User: The target is the bacterial thiamine biosynthesis protein ThiS: MPIKVILSSTLRKYVPGYDPIKGLEMEVEEGTTLKDVMVRLKIPEKDIKIAMVNGVRVRLNKKLEGNERIGLFPAVGGG

The starting binder is a nanobody, numbered sequentially along its chain: QVQLQESGGGLVQPGGSLRLSCAASGRTDNAVTMSWFRQAPGKEREFVATADWYDPNPFYADSVQGRFTVSRDNAKNTVYLQMNSLKPEDTAVYYCAILLRENSNTLRDYWGQGTQVTVSS

A model of the two together, with the target as the first chain:
């Protein structure tokens, strides 16, 4: 099932060759969660402040249904 | 396209060890990451480990850190999951998955059929 992942500024380092115009297109298996997408891309959970699916803020355990636009936004430091 | 074949599952006593294999057939020179997931009966699928092609520093779930090790044999297009100090809670079907870059901005996920691991006294 197709999804599009939009990476904000500093998160682009996790996907070499990221095209900010087209975004990252992924074909993922049924039952995939947003957290699964992050672990497949090796994006640390601590680096994410806000995750959105189709403009709505979600938790990382959100199951994807296909054809979603996913926005990931970085955390500012806090440690 | 790529096809994945897991093997090495079976029945093992608590404290025992198993090594799972994931053999990839087809082109893997465009692989980005390879991952292991598991699913126990009545539970949601759970992340176990992810490794990329050129980074020897794999990423593990907390529940398996220090007990499981991912390794790769690029010459055989095979990834291994060495599972030590096995517990009944590790009982699950284990899946390998490979994330391929099909073009500059498209990734595609491929999954194996799974191999059963049962840890029981």
């Amino acid at each position: 099932m197709p999804i599009k992942v939009i990476l904000s500024s500093t998160l682009r380092k996790y996907v070499p060759g990221y095209d900010p115009i087209k975004g990252l297109e992924m074909e993922v298996e049924e039952g995939t969660t947003l957290k699964d997408v992050m672990v497949r891309l090796k994006i640390p959970e601590k680096d994410i402040k806000i995750a959105m699916v189709n403009g709505v803020r979600v938790r990382l355990n959100k199951k994807l249904e296909g054809n979603e636009r996913i926005g990931l936004f970085p955390a500012v430091g806090g440690g | 396209q790529v096809q994945l074949q897991e093997s090495g599952g079976g029945l093992v006593q608590p404290g025992g060890s198993l090594r799972l294999s994931c053999a990839a057939s087809g082109r893997t020179d465009n692989a980005v990451t390879m991952s292991w997931f598991r699913q126990a009966p009545g539970k949601e699928r759970e992340f176990v480990a992810t490794a990329d092609w050129y980074d020897p520093n794999p990423f593990y779930a907390d529940s398996v850190q220090g007990r499981f090790t991912v390794s790769r044999d690029n010459a055989k297009n095979t990834v291994y999951l060495q599972m030590n100090s096995l517990k009944p809670e590790d009982t699950a079907v284990y899946y390998c998955a490979i994330l391929l870059r099909e073009n500059s901005n498209t990734l595609r996920d491929y999954w194996g059929q799974g191999t059963q691991v049962t840890v029981s006294s």

Model: All structures and binding outcomes here are computed predictions, with nothing measured.

User: Does mutating binder Thr106 to Tyr and Leu107 to Met leave affinity intact?

Model: Predicted affinity actually increases, and this variant becomes the baseline. In CDR3, Tyr106 keeps threonine's contact with target Glu25 and also reaches Glu27. Met107 retains the backbone hydrogen bonds to both glutamates and the packing against target Leu24, while trading Met26 for Leu41. Longer reach at either position may explain the gain.

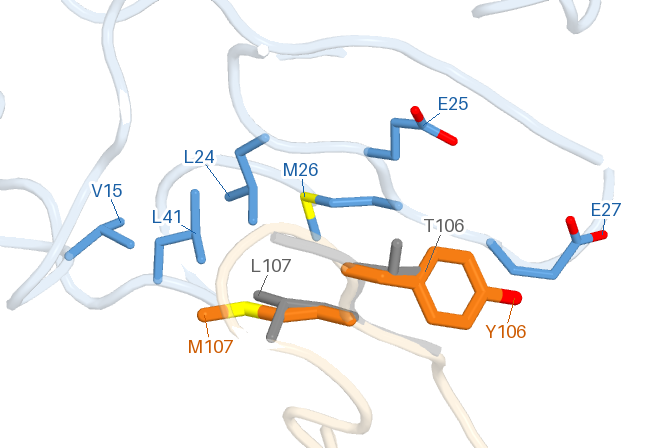
Thr106 to Tyr and Leu107 to Met near target Leu24, Glu25, Glu27 and Leu41, with old side chains gray, new ones orange and target residues blue. Here and below, any dashes link polar atoms that lie close in one sampled model; the text goes by what most predictions agree on, which may be fewer bonds.

User: Is the binder worse than the baseline after Thr33 to Asn and Tyr110 to Arg?

Model: No, it is predicted to bind about the same, so the baseline stays. In CDR1, Asn33 keeps the hydrogen bond to target Arg40's backbone and adds one to its side chain, but loses Lys42. In CDR3, Arg110 forms a salt bridge with target Glu29, where tyrosine had no steady partner. Contacts shift elsewhere too, and gains and losses may cancel.

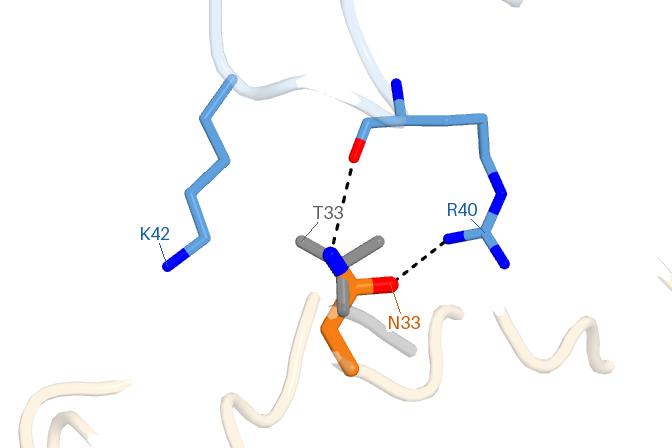
Thr33 to Asn beside target Arg40 and Lys42.

User: Which direction does binding move with Ala31 to Gly and Met107 to Phe?

Model: Downward, in the prediction. Phe107 keeps methionine's contacts and adds target Val15, while CDR1 position 31 has no steady contact either way. The contacts do not explain the decline.

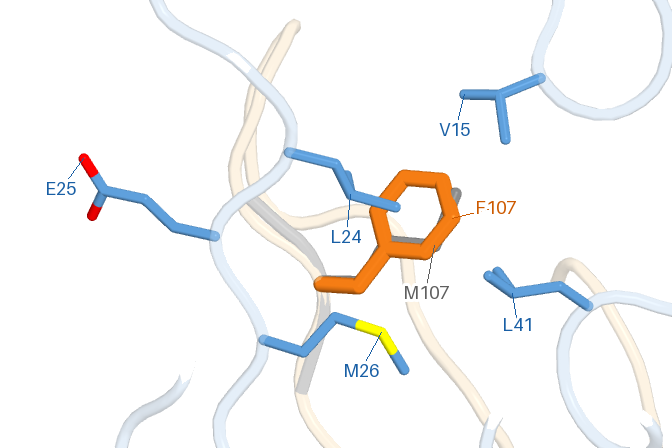
Met107 to Phe among target Val15, Leu24, Met26 and Leu41.

User: True or false: with Leu99 to Phe and Asn105 to Glu, the variant and baseline bind about equally?

Model: False; predicted binding is far worse, with no reliable bound arrangement. In the baseline's CDR3, Leu99 rests against target Met26 and Arg40, while Asn105 touches target Lys22 and pairs backbones with Glu25. A bulky ring or a new charge might disrupt that fit.

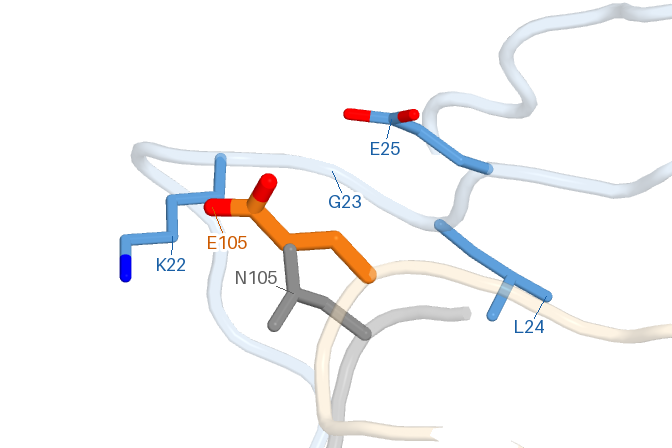
Asn105 to Glu, overlaid on the baseline pose near target Lys22 and Glu25.

User: Does affinity survive Thr33 to Arg and Asp52 to Ser?

Model: No, predicted affinity drops sharply, and the binder cannot be placed with confidence. Thr33 contacts target Arg40 and Lys42 in the baseline, and CDR2's Asp52 forms a salt bridge with that lysine. Adding a positive charge and removing a negative one plausibly suits this basic patch poorly.

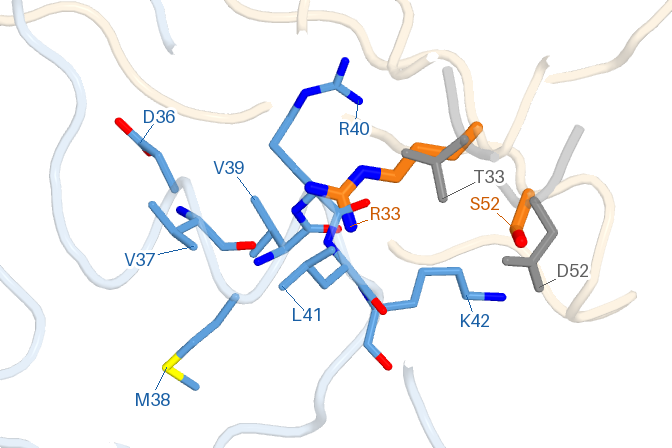
Thr33 to Arg and Asp52 to Ser, overlaid on the baseline pose near target Val39, Arg40 and Lys42.

User: Do Asp52 to Tyr and Ser104 to Arg make a worse binder than the baseline?

Model: No, it is predicted to bind better, and both carry forward. Tyr52 gives up the salt bridge but still lies against target Lys42 and gains a hydrogen bond to Val39's backbone. In CDR3, Ser104 only grazes target Gly17, whereas Arg104 hydrogen-bonds to its backbone and contacts Asp19. Binder Asp55 also picks up target Lys42. These gains apparently outweigh the contacts lost by binder Thr33 and Thr50.

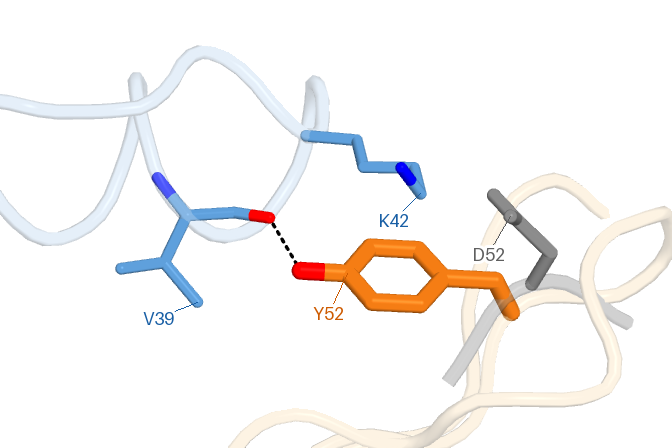
Asp52 to Tyr beside target Val39 and Lys42.

User: Which way does binding go with Ser35 to Tyr and Asn105 to Asp?

Model: Steeply downward in the prediction, which yields no dependable complex. CDR1's small Ser35 hydrogen-bonds to target Arg40 in the baseline, so tyrosine may crowd that spot. Asp105 would also bring negative charge near target Glu25. Either could be responsible.

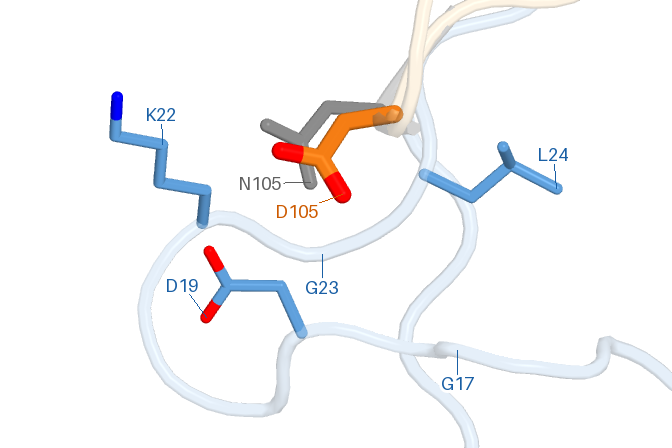
Asn105 to Asp, overlaid on the baseline pose near target Asp19 and Lys22.

User: Claim: the variant with Asn103 to Arg and Tyr110 to Arg binds about as well as the baseline. True or false?

Model: False; it is predicted to bind better and becomes the baseline. Neither CDR3 position contacts the target steadily, before or after. Elsewhere, binder Asp109 gains target Val28, and binder Ser35 loses target Arg40. These contacts offer no clear explanation, though extra positive charge may complement the target's glutamates from a distance.

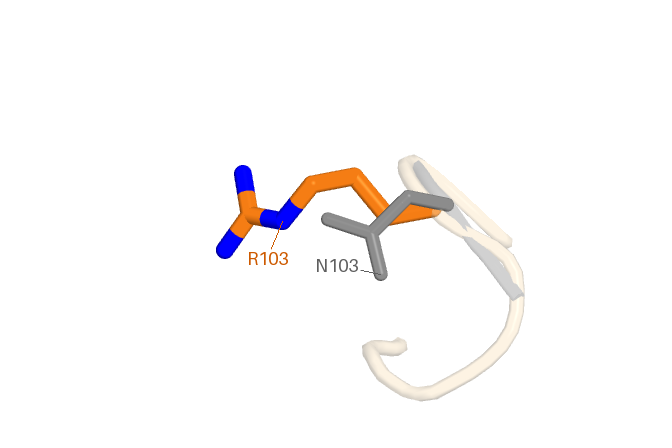
Asn103 to Arg, with no target residue close enough to draw.

User: Is affinity intact after Thr33 to Asp and Leu99 to Ser?

Model: No, computed affinity falls greatly, and no convincing pose emerges. Both original residues lean on target Arg40, and Leu99 also covers target Met26. Small, polar serine probably sacrifices that packing, though Asp33 may contribute too.

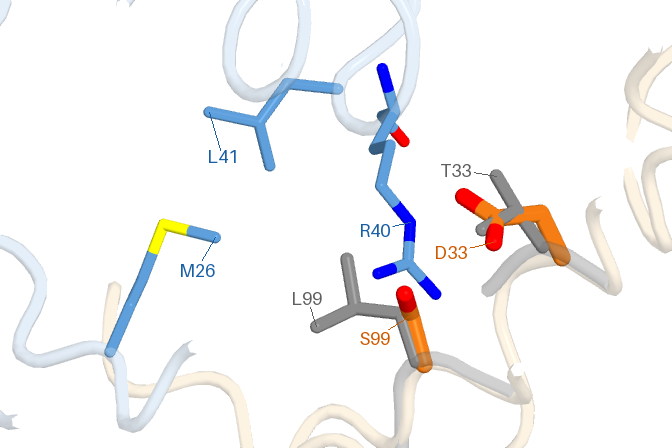
Thr33 to Asp and Leu99 to Ser, overlaid on the baseline pose near target Met26, Arg40 and Leu41.

User: Is the binder worse after Phe59 to Met and Asn105 to Glu?

Model: Yes, it is predicted to bind worse than the baseline. In CDR2, Phe59 sits against target Val39, a hydrophobic contact that methionine loses. Glu105 preserves asparagine's contacts with target Lys22 and Glu25. That points toward the missing ring, without excluding a cost from the new charge.

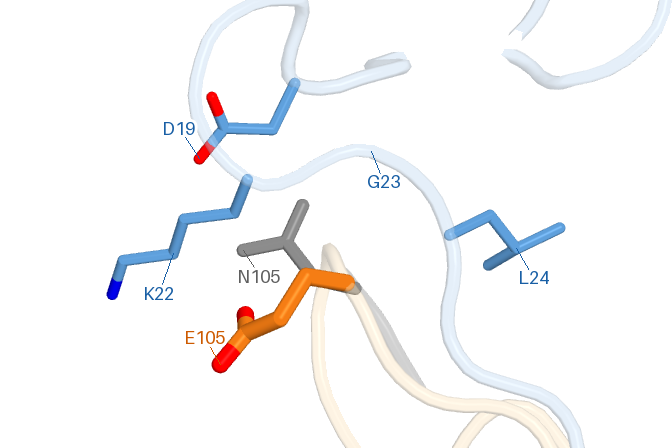
Asn105 to Glu near target Asp19 and Lys22.

User: Where does binding move with Val32 to Leu and Thr33 to Asn?

Model: Upward, by prediction, and both CDR1 mutations join the baseline. Thr33 merely rests against target Arg40, whereas Asn33 hydrogen-bonds to its backbone and side chain. Binder Ser35 regains its hold on that arginine, while Leu32 loses valine's faint contact with it. The hydrogen bonds are a plausible cause, but the earlier Asn33 variant shows no gain, so Leu32 or the changed background may matter.

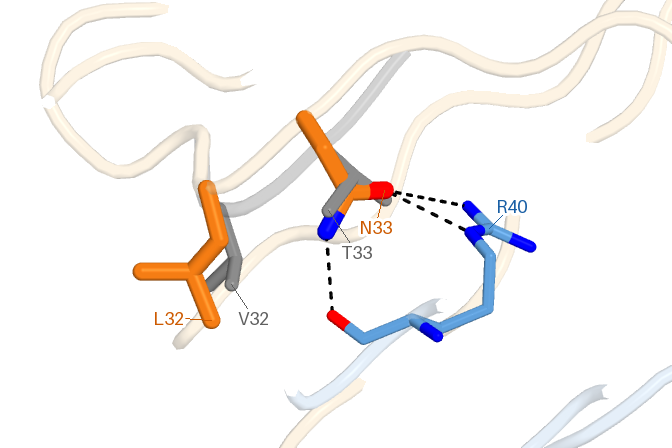
Val32 to Leu and Thr33 to Asn beside target Arg40.

User: True or false: Asn33 to Ser with Phe59 to Leu binds about like the baseline?

Model: False; the variant is predicted to bind far worse. Ser33 keeps the bond to target Arg40's backbone but loses the one to its side chain, and binder Ser35 stops packing there. Leu59 still touches target Val39. Serine may be too short, or leucine a poor substitute for the ring.

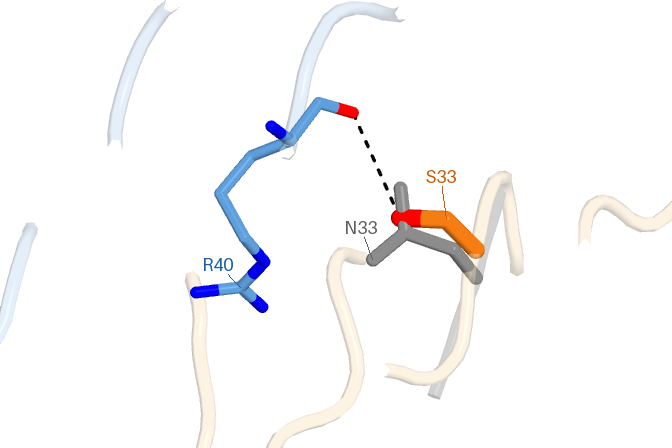
Asn33 to Ser beside target Arg40.

User: Do Ile98 to Val and Asp109 to Asn leave affinity intact?

Model: No, modelled affinity drops. In CDR3, neutral Asn109 replaces the salt bridge to target Arg40 with a hydrogen bond and loses the backbone pairing with Glu27. Position 98 only brushes that arginine either way, so the losses at 109 seem the likelier cause, despite new contacts elsewhere.

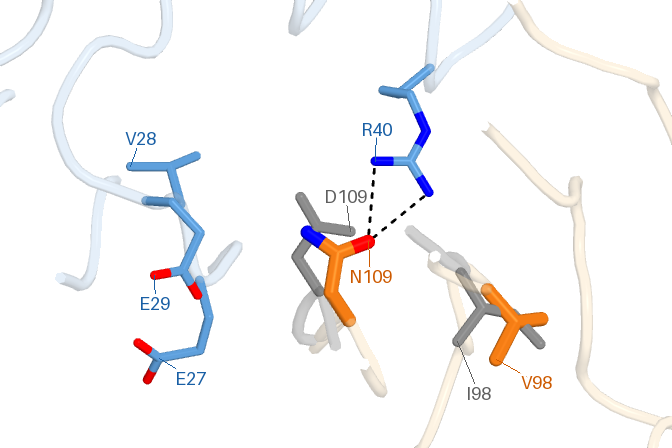
Ile98 to Val and Asp109 to Asn near target Glu27 and Arg40.

User: Is binding worse than the baseline's after Tyr52 to His and Arg108 to Ala?

Model: Yes, far worse in the prediction, with the binder's placement uncertain. Histidine may not reach target Val39's backbone as Tyr52 does, and alanine removes the long, positive CDR3 side chain lying against target Glu27.

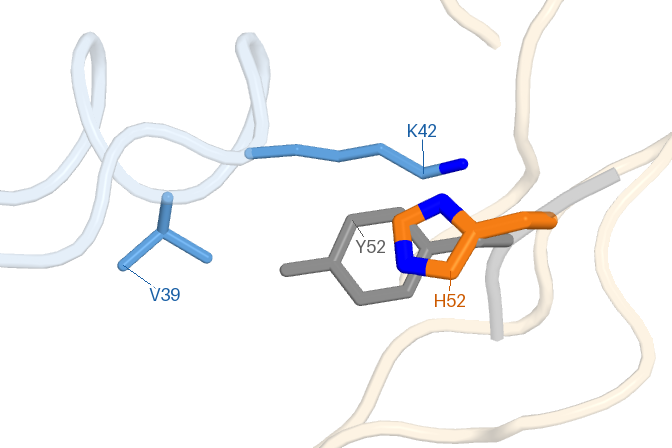
Tyr52 to His near target Val39 and Lys42.

User: Which direction does binding take with Tyr106 to Asn and Asp109 to Glu?

Model: Sharply downward, as computed, with no trustworthy pose. Asn106 lacks the ring that spans target Glu25 and Glu27. Glu109 keeps its charge, but its extra length may prevent it from engaging both target Arg40 and Glu27's backbone.

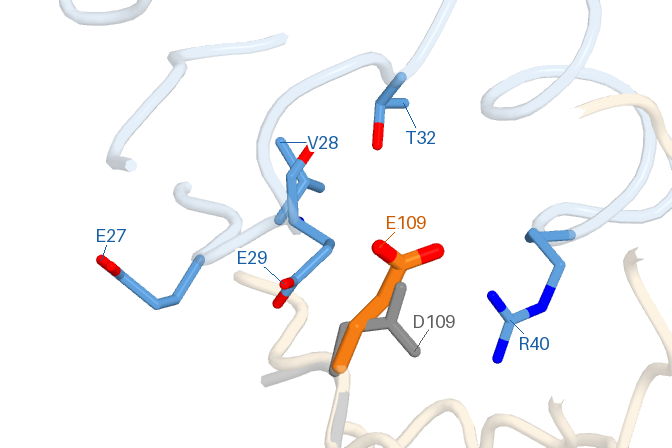
Asp109 to Glu, overlaid on the baseline pose near target Glu27, Glu29 and Arg40.

User: Claim: Leu99 to Gly with Arg104 to His about matches the baseline. True or false?

Model: False; expected binding is far weaker, and no bound geometry is well supported. Glycine removes the side chain covering target Met26 and Arg40. Histidine, shorter and mostly neutral, may miss arginine's contacts with target Gly17 and Asp19.

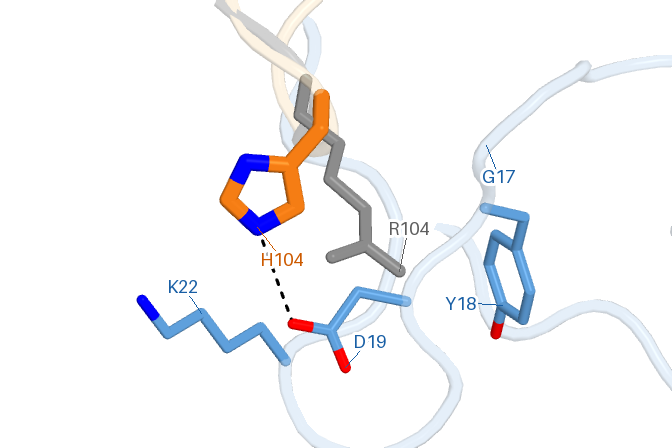
Arg104 to His near target Gly17 and Asp19.

User: Which design is best overall?

Model: The one carrying Val32 to Leu, Thr33 to Asn, Asp52 to Tyr, Asn103 to Arg, Ser104 to Arg, Thr106 to Tyr, Leu107 to Met and Tyr110 to Arg. It is predicted to bind far better than the start, with a confidently modelled interface. Its sequence is: QVQLQESGGGLVQPGGSLRLSCAASGRTDNALNMSWFRQAPGKEREFVATAYWYDPNPFYADSVQGRFTVSRDNAKNTVYLQMNSLKPEDTAVYYCAILLRERRNYMRDRWGQGTQVTVSS

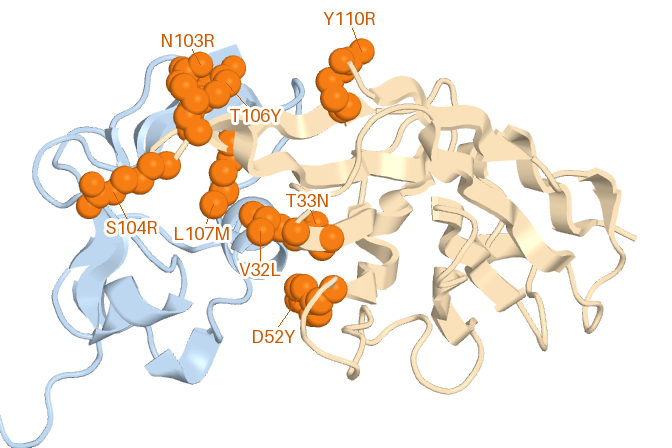
The whole final complex, with the target pale blue, the binder pale orange and side chains that differ from the start as orange spheres.

User: What does this target want from a binder?

Model: The predictions favor a CDR3 that pairs backbones with target Glu25 and Glu27 through binder positions 105, 107 and 109. Along it, they favor aromatic Tyr106 over those glutamates, flexible, hydrophobic Met107 against target Leu24, Met26 and Leu41, and long, positive side chains at 104 and 108. Arginines at 103 and 110 appear helpful together, without steady contacts.

They also favor surrounding target Arg40 with the binder's Asn33 amide, small Ser35, aliphatic Leu99 and short, acidic Asp109. Nearby, the binder's Tyr52 and Phe59 engage target Val39, while its Tyr52 and Asp55 meet target Lys42.

Because mutations come in pairs, individual blame is tentative. Still, the predictions argue against replacing binder Leu99, Phe59 or Asp109, enlarging Ser35, shortening Asn33 or making position 105 acidic.